Nanobody swaps against DNA polymerase III subunit delta

The surface covered by this nanobody was made of short stretches of helix and the loops beside them, with hydrophobic side chains set among many arginines. The target was the protein listed as DNA polymerase III subunit delta from Alphaproteobacteria, possibly just one domain of it. All structures here were predicted, and every verdict on binding came from assessing those modelled interfaces, with nothing measured.

Target sequence: MSELFSLVAELRRPRLLIRAARAGLQEYNRNRDLKRLTRLADAPSPDRALRLLIEEEARIEATRKAGEAGYSLSRHIELLIAMMGELRLLPRPNGA

Starting nanobody: QVQLQESGGGLVQAGGSLTLSCAVSGLTPLIVIFGWFRQAPGKEREFVAAIKVVGGSTYYTDSVKGRFTISRDNAKNTVFLQMNSLKPEDTAVYYCAAAEVFGGYGVRDPEEYDYWGQGTQVTVSS

The two are predicted to dock like this:
């Protein structure tokens, strides 16, 4: 669990994307949003959700860096919102 | 709604010690770094120290290494800056700051930090 937290905590993205994602976090609903984002029948555990979201976010980040015409700003922000939302659900180490 | 409130500032003689406290309320799992910055009159706000939430790694500006120690008390949601061997050049307003995930600037850059306290004055007399 702390492996995932550490991995996500060190990601670097443009400030405007992060601000937009933080603003959208209030509206995040994992039961509604994760099925669409992960393409699973039911919302997975926070650990599984975060692993899938990290993979997809990395793919879309690569398209942003490459300047690809298929890059979707709104989808990138949705992924970042879900990652923040799921990160909040991970257990934290005792005494850390 | 993360809020930071500094305390413990004051007037101290050169060579003395002071402990600053930063009470944190509204803490979220997204906070990954706490930092202390200071600003002397007419100068830019400068990095003093930072501590990462996971792992507890600490970082210091060169001029305070060996004299200042940043630490946390997780049970009380409080961040501390122990300042020993104080010098007149340490005179400044000291700010506590906190940063959430996905920062891109580094622990020493004020733009990394999303939340700031109001500041506490530290004055070191000769």
């Amino acid at each position: 669990m702390s492996e995932l937290f550490s991995l996500v905590a060190e990601l670097r993205r443009p400030r405007l994307l992060i601000r937009a994602a933080r603003a959208g976090l209030q509206e995040y609903n994992r039961n509604r949003d994760l099925k669409r984002l992960t393409r699973l029948a039911d919302a997975p555990s926070p650990d599984r959700a975060l692993r899938l979201l990290i993979e997809e976010e990395a793919r879309i980040e690569a398209t942003r860096k490459a300047g690809e015409a298929g890059y979707s700003l709104s989808r990138h922000i949705e992924l970042l919102i879900a990652m923040m939302g799921e990160l909040r659900l991970l257990p934290r180490p005792n005494g850390a | 709604q993360v809020q930071l409130q500094e305390s413990g500032g004051g007037l101290v003689q050169a060579g003395g010690s002071l402990t600053l406290s930063c009470a944190v309320s509204g803490l979220t799992p997204l906070i990954v770094i706490f930092g202390w910055f200071r600003q002397a009159p007419g100068k830019e706000r400068e990095f003093v120290a930072a501590i990462k939430v996971v792992g507890g790694s600490t970082y210091y500006t060169d001029s305070v290494k060996g004299r200042f120690t940043i630490s946390r008390d997780n049970a009380k949601n409080t961040v501390f800056l122990q300042m020993n061997s104080l010098k007149p050049e340490d005179t400044a307003v000291y700010y506590c700051a906190a940063a959430e995930v996905f920062g891109g600037y580094g622990v020493r850059d004020p733009e990394e930090y999303d939340y700031w306290g109001q500041g506490t004055q530290v004055t070191v007399s000769s």

Residues are numbered sequentially along each chain, without an antibody numbering scheme. In the starting model, the binder's CDR1 lay against target F5, A9, M84, L87 and R88, and CDR2 also reached F5. CDR3 met a hydrophobic patch around target I18, along with R15 and R22. Each mutant was made from the running best and compared with it.

1. The first mutant combined K52→R in CDR2 with F102→L and E111→S in CDR3, and was predicted to impair binding. Binder F102 had sat among target V8, L11, I18, M83 and M84, while E111 hydrogen-bonded to target R15 through backbone and K52 just grazed target E10. The mutant could not be placed reliably, so its contacts were unknown. A smaller side chain in the hydrophobic patch was a plausible cause, but the three swaps could not be separated.

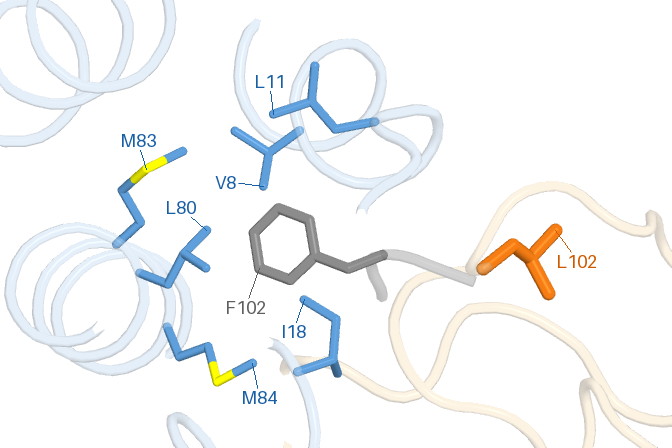
Binder F102→L laid onto the earlier pose, with the old side chain gray, the new one orange and target V8, L11, I18, L80, M83 and M84 blue. Only one of the repeated predictions is pictured each time, with dashes for its possible hydrogen bonds; some don't hold up in repeat predictions, and the text doesn't count them.

2. With L30→V, V54→A and F102→K, predicted affinity fell. Binder L30 in CDR1 had rested against target M84, L87 and R88, and V54 in CDR2 against target F5. Both were shortened, while a charge replaced the ring at 102. No dependable pose emerged, and any of these losses of hydrophobic surface could have contributed. The starting design remained the running best.

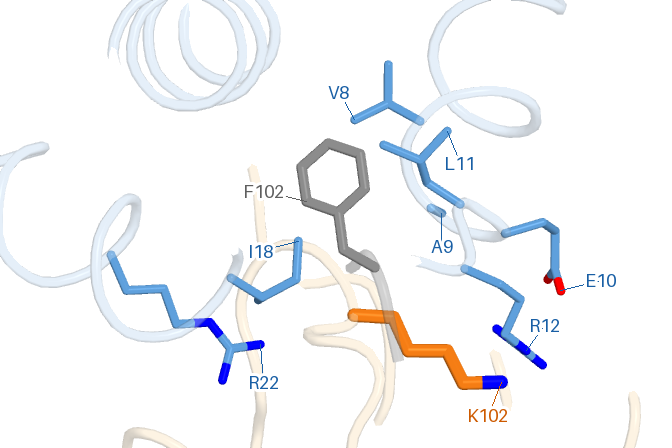
Binder F102→K with target V8, A9, E10, L11, R12, I18 and R22.

3. Y105→G, in CDR3, was predicted to improve binding. The tyrosine had leaned on target R15, whereas the glycine only brushed target R12. The gains appeared nearby: binder G104 formed a backbone-to-backbone hydrogen bond with target R13, and binder E112 made a salt bridge with target R15. Removing the ring probably let the loop settle differently and opened the arginine to an acidic partner. This mutant became the running best.

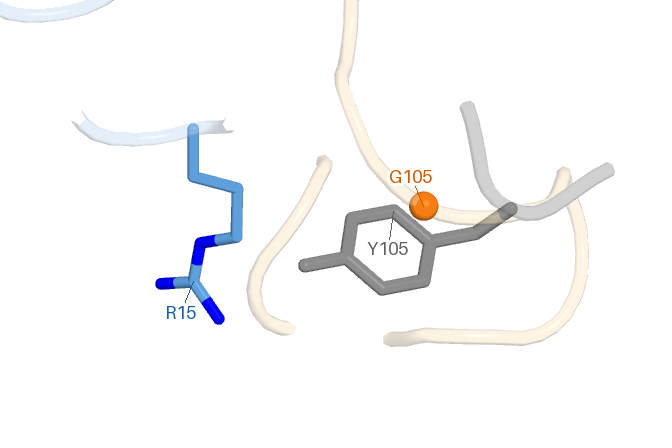
Binder Y105→G with target R15.

4. Predicted affinity fell sharply with F102→K alone. The phenylalanine's contacts with target V8, L11, I18, M83 and M84 gave way to a model too uncertain to read. Lysine would have to shed water to enter that greasy patch, and would bring a positive charge to a surface already rich in arginine, which likely explained the size of the loss.

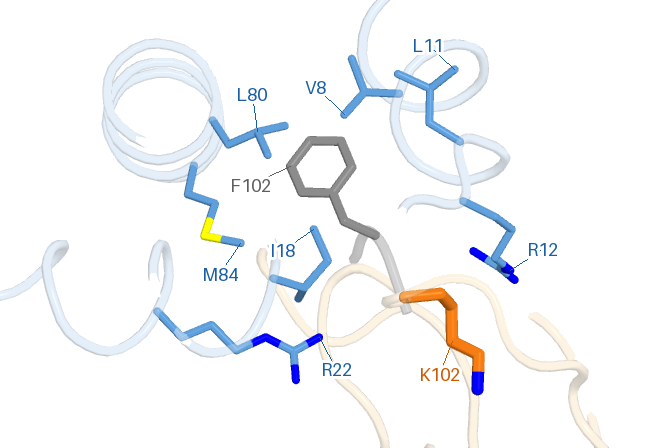
Binder F102→K laid onto the earlier pose, with target V8, L11, R12, I18, R22, L80 and M84.

5. G103→D, at the next CDR3 position, was expected to hurt badly. The glycine had made only glancing contact with target L11, R12, R13 and R22, and the mutant had no trustworthy pose. An acid might have seemed a natural match for those arginines, and the contacts did not explain the result. Perhaps aspartate strained the turn or put its charge too near the hydrophobic patch.

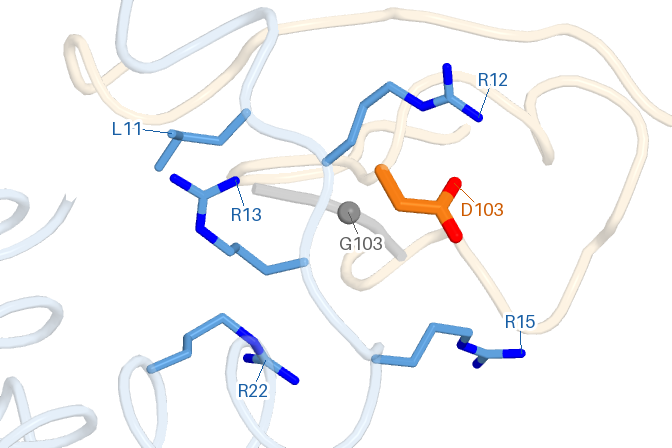
Binder G103→D with target L11, R12, R13, R15 and R22.

6. F102→L, this time by itself, was predicted to impair binding. Once again the complex could not be modelled with confidence. Leucine kept the hydrophobic character and cost less than lysine had, but it presumably could not span the patch from target V8 to M84 as the broad, flat phenyl ring did.

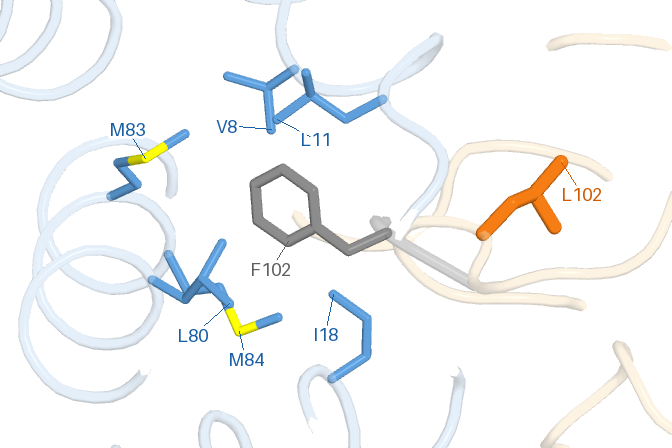
Binder F102→L with target V8, L11, I18, L80, M83 and M84.

7. I33→R in CDR1, V53→T in CDR2 and E111→D in CDR3 together left predicted affinity about the same. Position 33 lost its faint contact with target R12, and position 53 traded a light touch on target R92 for one on N94. Binder E111 had been salt-bridged to target R15, whereas the shorter aspartate kept a hydrogen bond to it through backbone. Elsewhere, binder V101 gained target V8, V54 lost target S6, and E100 lost a backbone hydrogen bond to target R22. Binder K52 also moved clear of the like-charged target R12. Gains and losses may have cancelled, and the swaps were not kept.

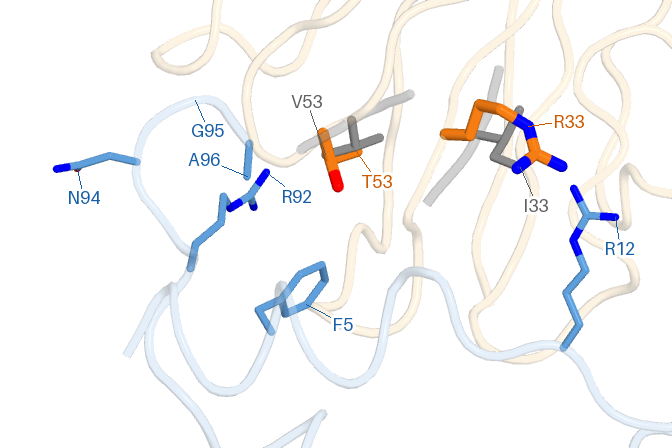
Binder V53→T and I33→R with target F5, R12, R92, N94, G95 and A96.

8. L30→W was predicted to impair binding severely. Leucine had fitted against target M84, L87 and R88, and with tryptophan there the nanobody found no convincing position. The likeliest reading was that this spot on the helix suited a medium-sized aliphatic group and had no room for an indole.

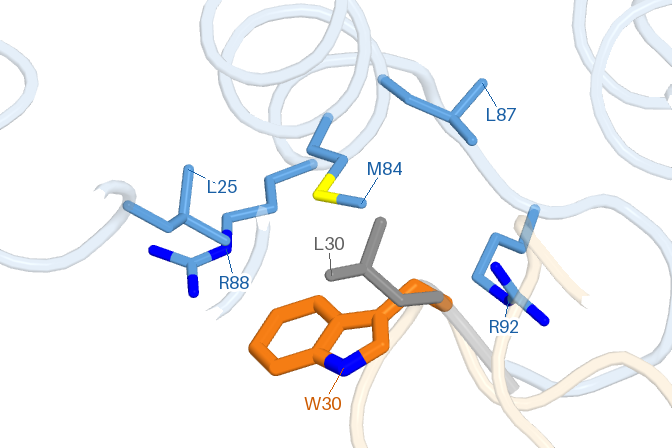
Binder L30→W with target L25, M84, L87, R88 and R92.

9. Predicted affinity rose with P29→Y, one residue earlier in CDR1. Proline had contacted target R88 and R92, with a backbone hydrogen bond to the latter, while tyrosine lay against R92 alone. Binder V54 gained target A9, and V101 gained target V8 and M84, although backbone hydrogen bonds from CDR3 to target R13 and R22 were lost. Aromatic rings pair well with arginine, and the nanobody seemed to have shifted toward closer hydrophobic contact. Y29 joined G105 in the running best.

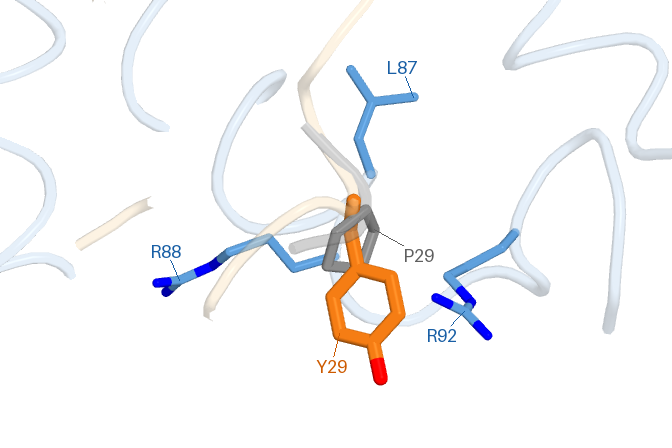
Binder P29→Y with target L87, R88 and R92.

10. G103→W was expected to hurt. The glycine had by now formed a backbone hydrogen bond with target R12, which tryptophan replaced with only slight contact with target L11, R12, R13 and R22. Binder V32 and V101 gained target F5, but L30 and V101 lost target M84, and F102 lost its backbone pairing with target R13. In this setting the ring apparently disturbed its neighbours without finding a seat of its own.

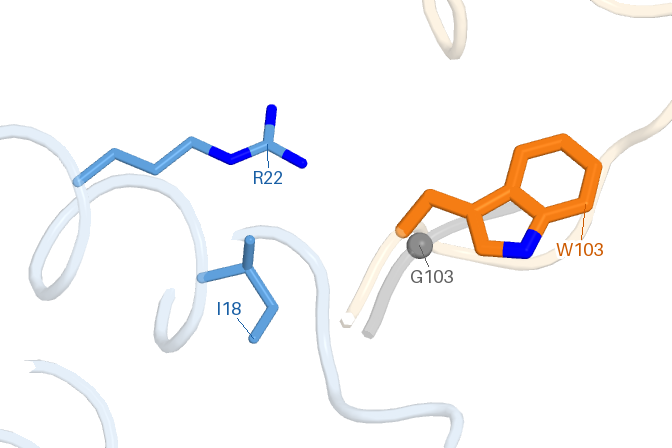
Binder G103→W with target I18 and R22.

11. The combination of T28→I in CDR1 with E100→D and G106→D in CDR3 was predicted to leave binding essentially unchanged. Positions 28 and 106 had no lasting contact with the target before or after. Aspartate at 100 preserved the salt bridge to target R22 but gave up the glutamate's close packing against it, suggesting that the charge mattered more than the length. None of the three was carried forward.

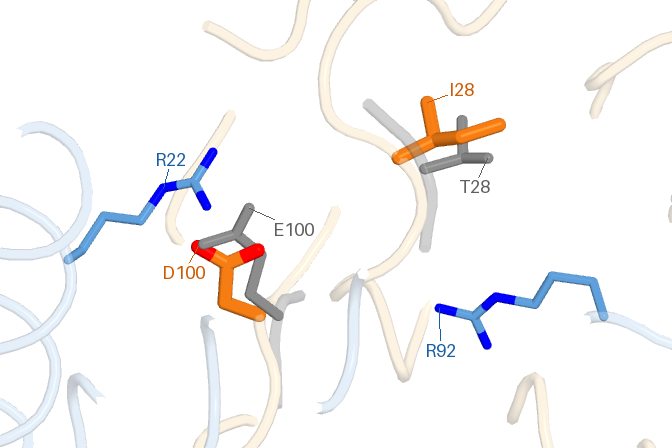
Binder E100→D and T28→I with target R22 and R92.

12. With D114→E, near the end of CDR3, predicted affinity fell. Glutamate retained the salt bridge to target R22 and added packing against it, so the local contacts did not account for the drop. Further off, binder V32 gained target F5, but V54 lost target A9, F102 lost target R13, and G103 lost its hydrogen bond to target R12. Accommodating the longer acid may have pulled the loop out of place.

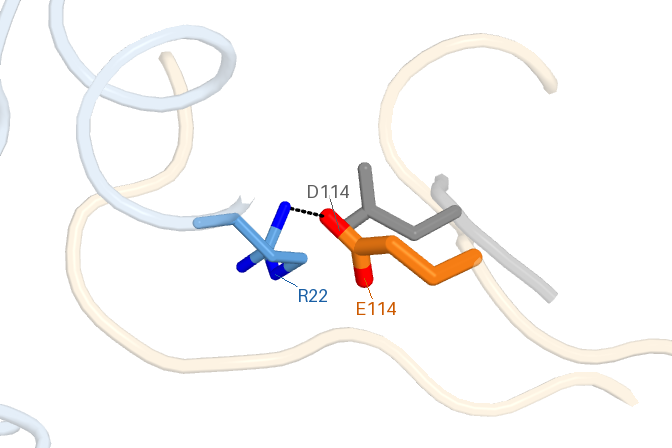
Binder D114→E with target R22.

13. D114→I was predicted to improve binding greatly. Isoleucine gave up the salt bridge and simply lay against target R22, which offers an aliphatic stem as well as a charge. Across the interface, binder L27 gained target R92 and Y29 reached target S2 and F5, while V101 and F102 lost target V8 and G103 lost its hydrogen bond to target R12. Since glutamate had also lain against R22, that contact alone was not the explanation. With binder E100 already available to pair with the arginine, a nonpolar residue may have suited it better than another acid and let CDR1 seat more fully. I114 entered the running best.

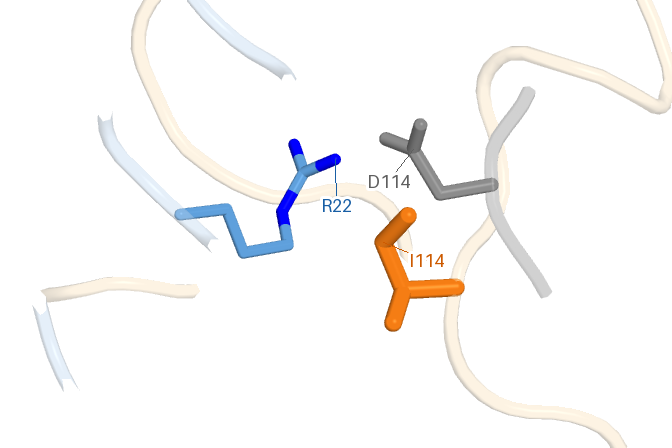
Binder D114→I with target R22.

14. On this new background, G103→W lowered predicted affinity. Where glycine had skimmed target L11, R12 and R13, tryptophan pressed against R12. Binder V101 and F102 regained target V8, but Y29 lost target S2, and binder R72 came close to target R92. That meeting of positive charges may have outweighed whatever the ring added.

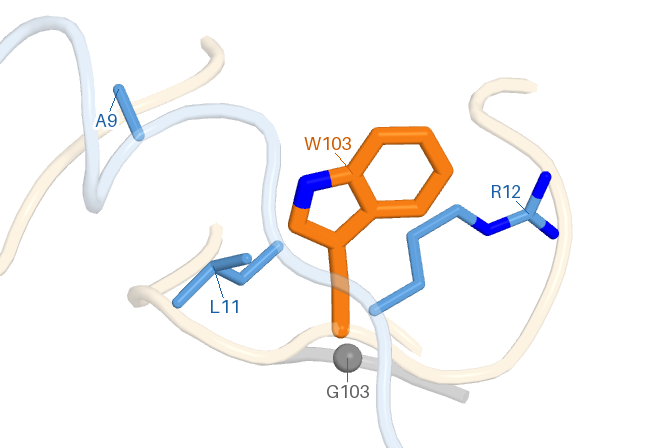
Binder G103→W with target A9, L11 and R12.

15. V32→G, in CDR1, was expected to hurt substantially. Valine had covered target F5 and A9, and glycine held no contact at all. Binder V101 picked up A9, F102 gained target V8 and Y29 gained target R88, but Y29 lost target S2 and L90, and L27 lost target R92. The small valine therefore appeared both to cover the target's first helix and to brace the rest of CDR1.

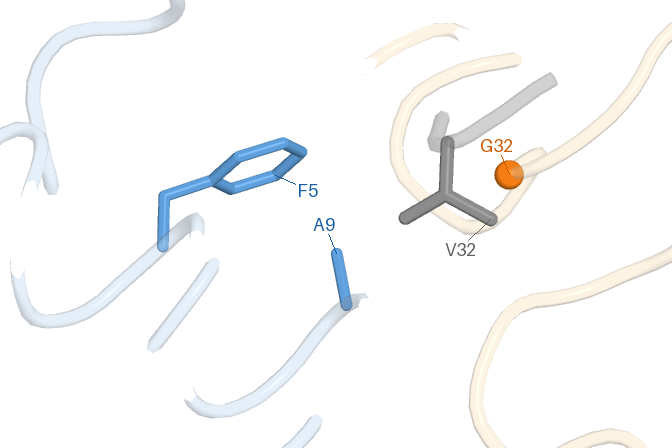
Binder V32→G with target F5 and A9.

16. When I33→A, G103→W and E112→G were made together, predicted affinity rose. Position 33 stayed away from the target, but W103 now nestled among target R15, I18, R19 and R22, far more extensively than glycine had touched the neighbouring loop. Binder E112 had been salt-bridged to target R15, while G112 only grazed target R22. Binder E111 also lost its bridge to R15 and gained a backbone hydrogen bond to R22, and V101 gained target V8. Because tryptophan alone had lowered predicted affinity on this same background, one or both companion swaps presumably made room for it, though the gain could only be assigned to the set. All three were kept.

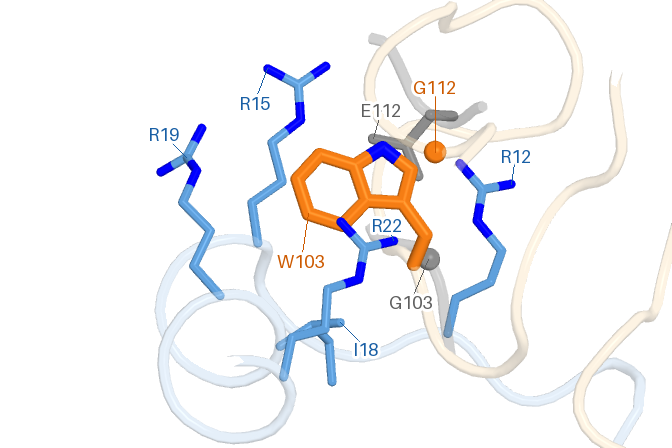
Binder G103→W and E112→G with target R12, R15, I18, R19 and R22.

That last mutant was the best overall. It carried P29→Y, I33→A, G103→W, Y105→G, E112→G and D114→I, had a confidently modelled interface, and was predicted to bind far better than the start.

Final nanobody: QVQLQESGGGLVQAGGSLTLSCAVSGLTYLIVAFGWFRQAPGKEREFVAAIKVVGGSTYYTDSVKGRFTISRDNAKNTVFLQMNSLKPEDTAVYYCAAAEVFWGGGVRDPEGYIYWGQGTQVTVSS

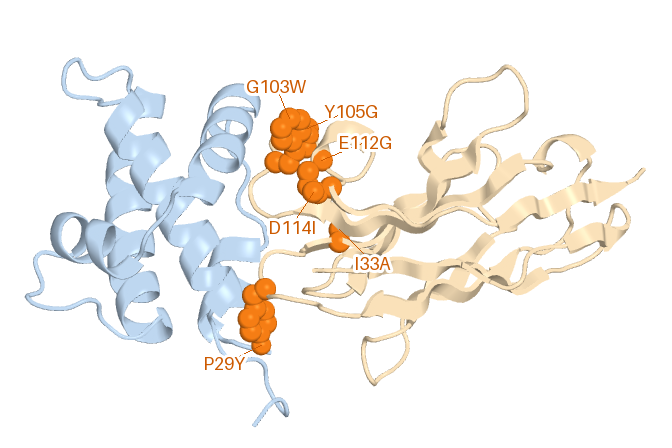
The whole final complex, with the target pale blue, the binder pale orange and the side chains that differ from the start as orange spheres.

For this target, the predictions favored a hydrophobic core built on binder F102, which in the final model met target L11, I18, L80, M83 and M84. Beside it they favored a medium aliphatic residue at binder 30, against target M84, L87 and R88, and a valine at 32, over target F5 and A9. Tyrosine at binder 29 extended that cover to target S2, F5, L87, L90 and R92.

Around the arginines, the models favored a mixture of charge and nonpolar contact. Binder E100, D109 and E111 ended up paired with target R22, R15 and R19 respectively, yet isoleucine did better than either acid at binder 114. Glycine was preferred to tyrosine at 105, and tryptophan at 103 was favored only in the company of A33 and G112. The predictions argued against leucine or lysine at 102, tryptophan at 30, glycine at 32 and aspartate at 103, and against assuming that every target arginine needs another acid.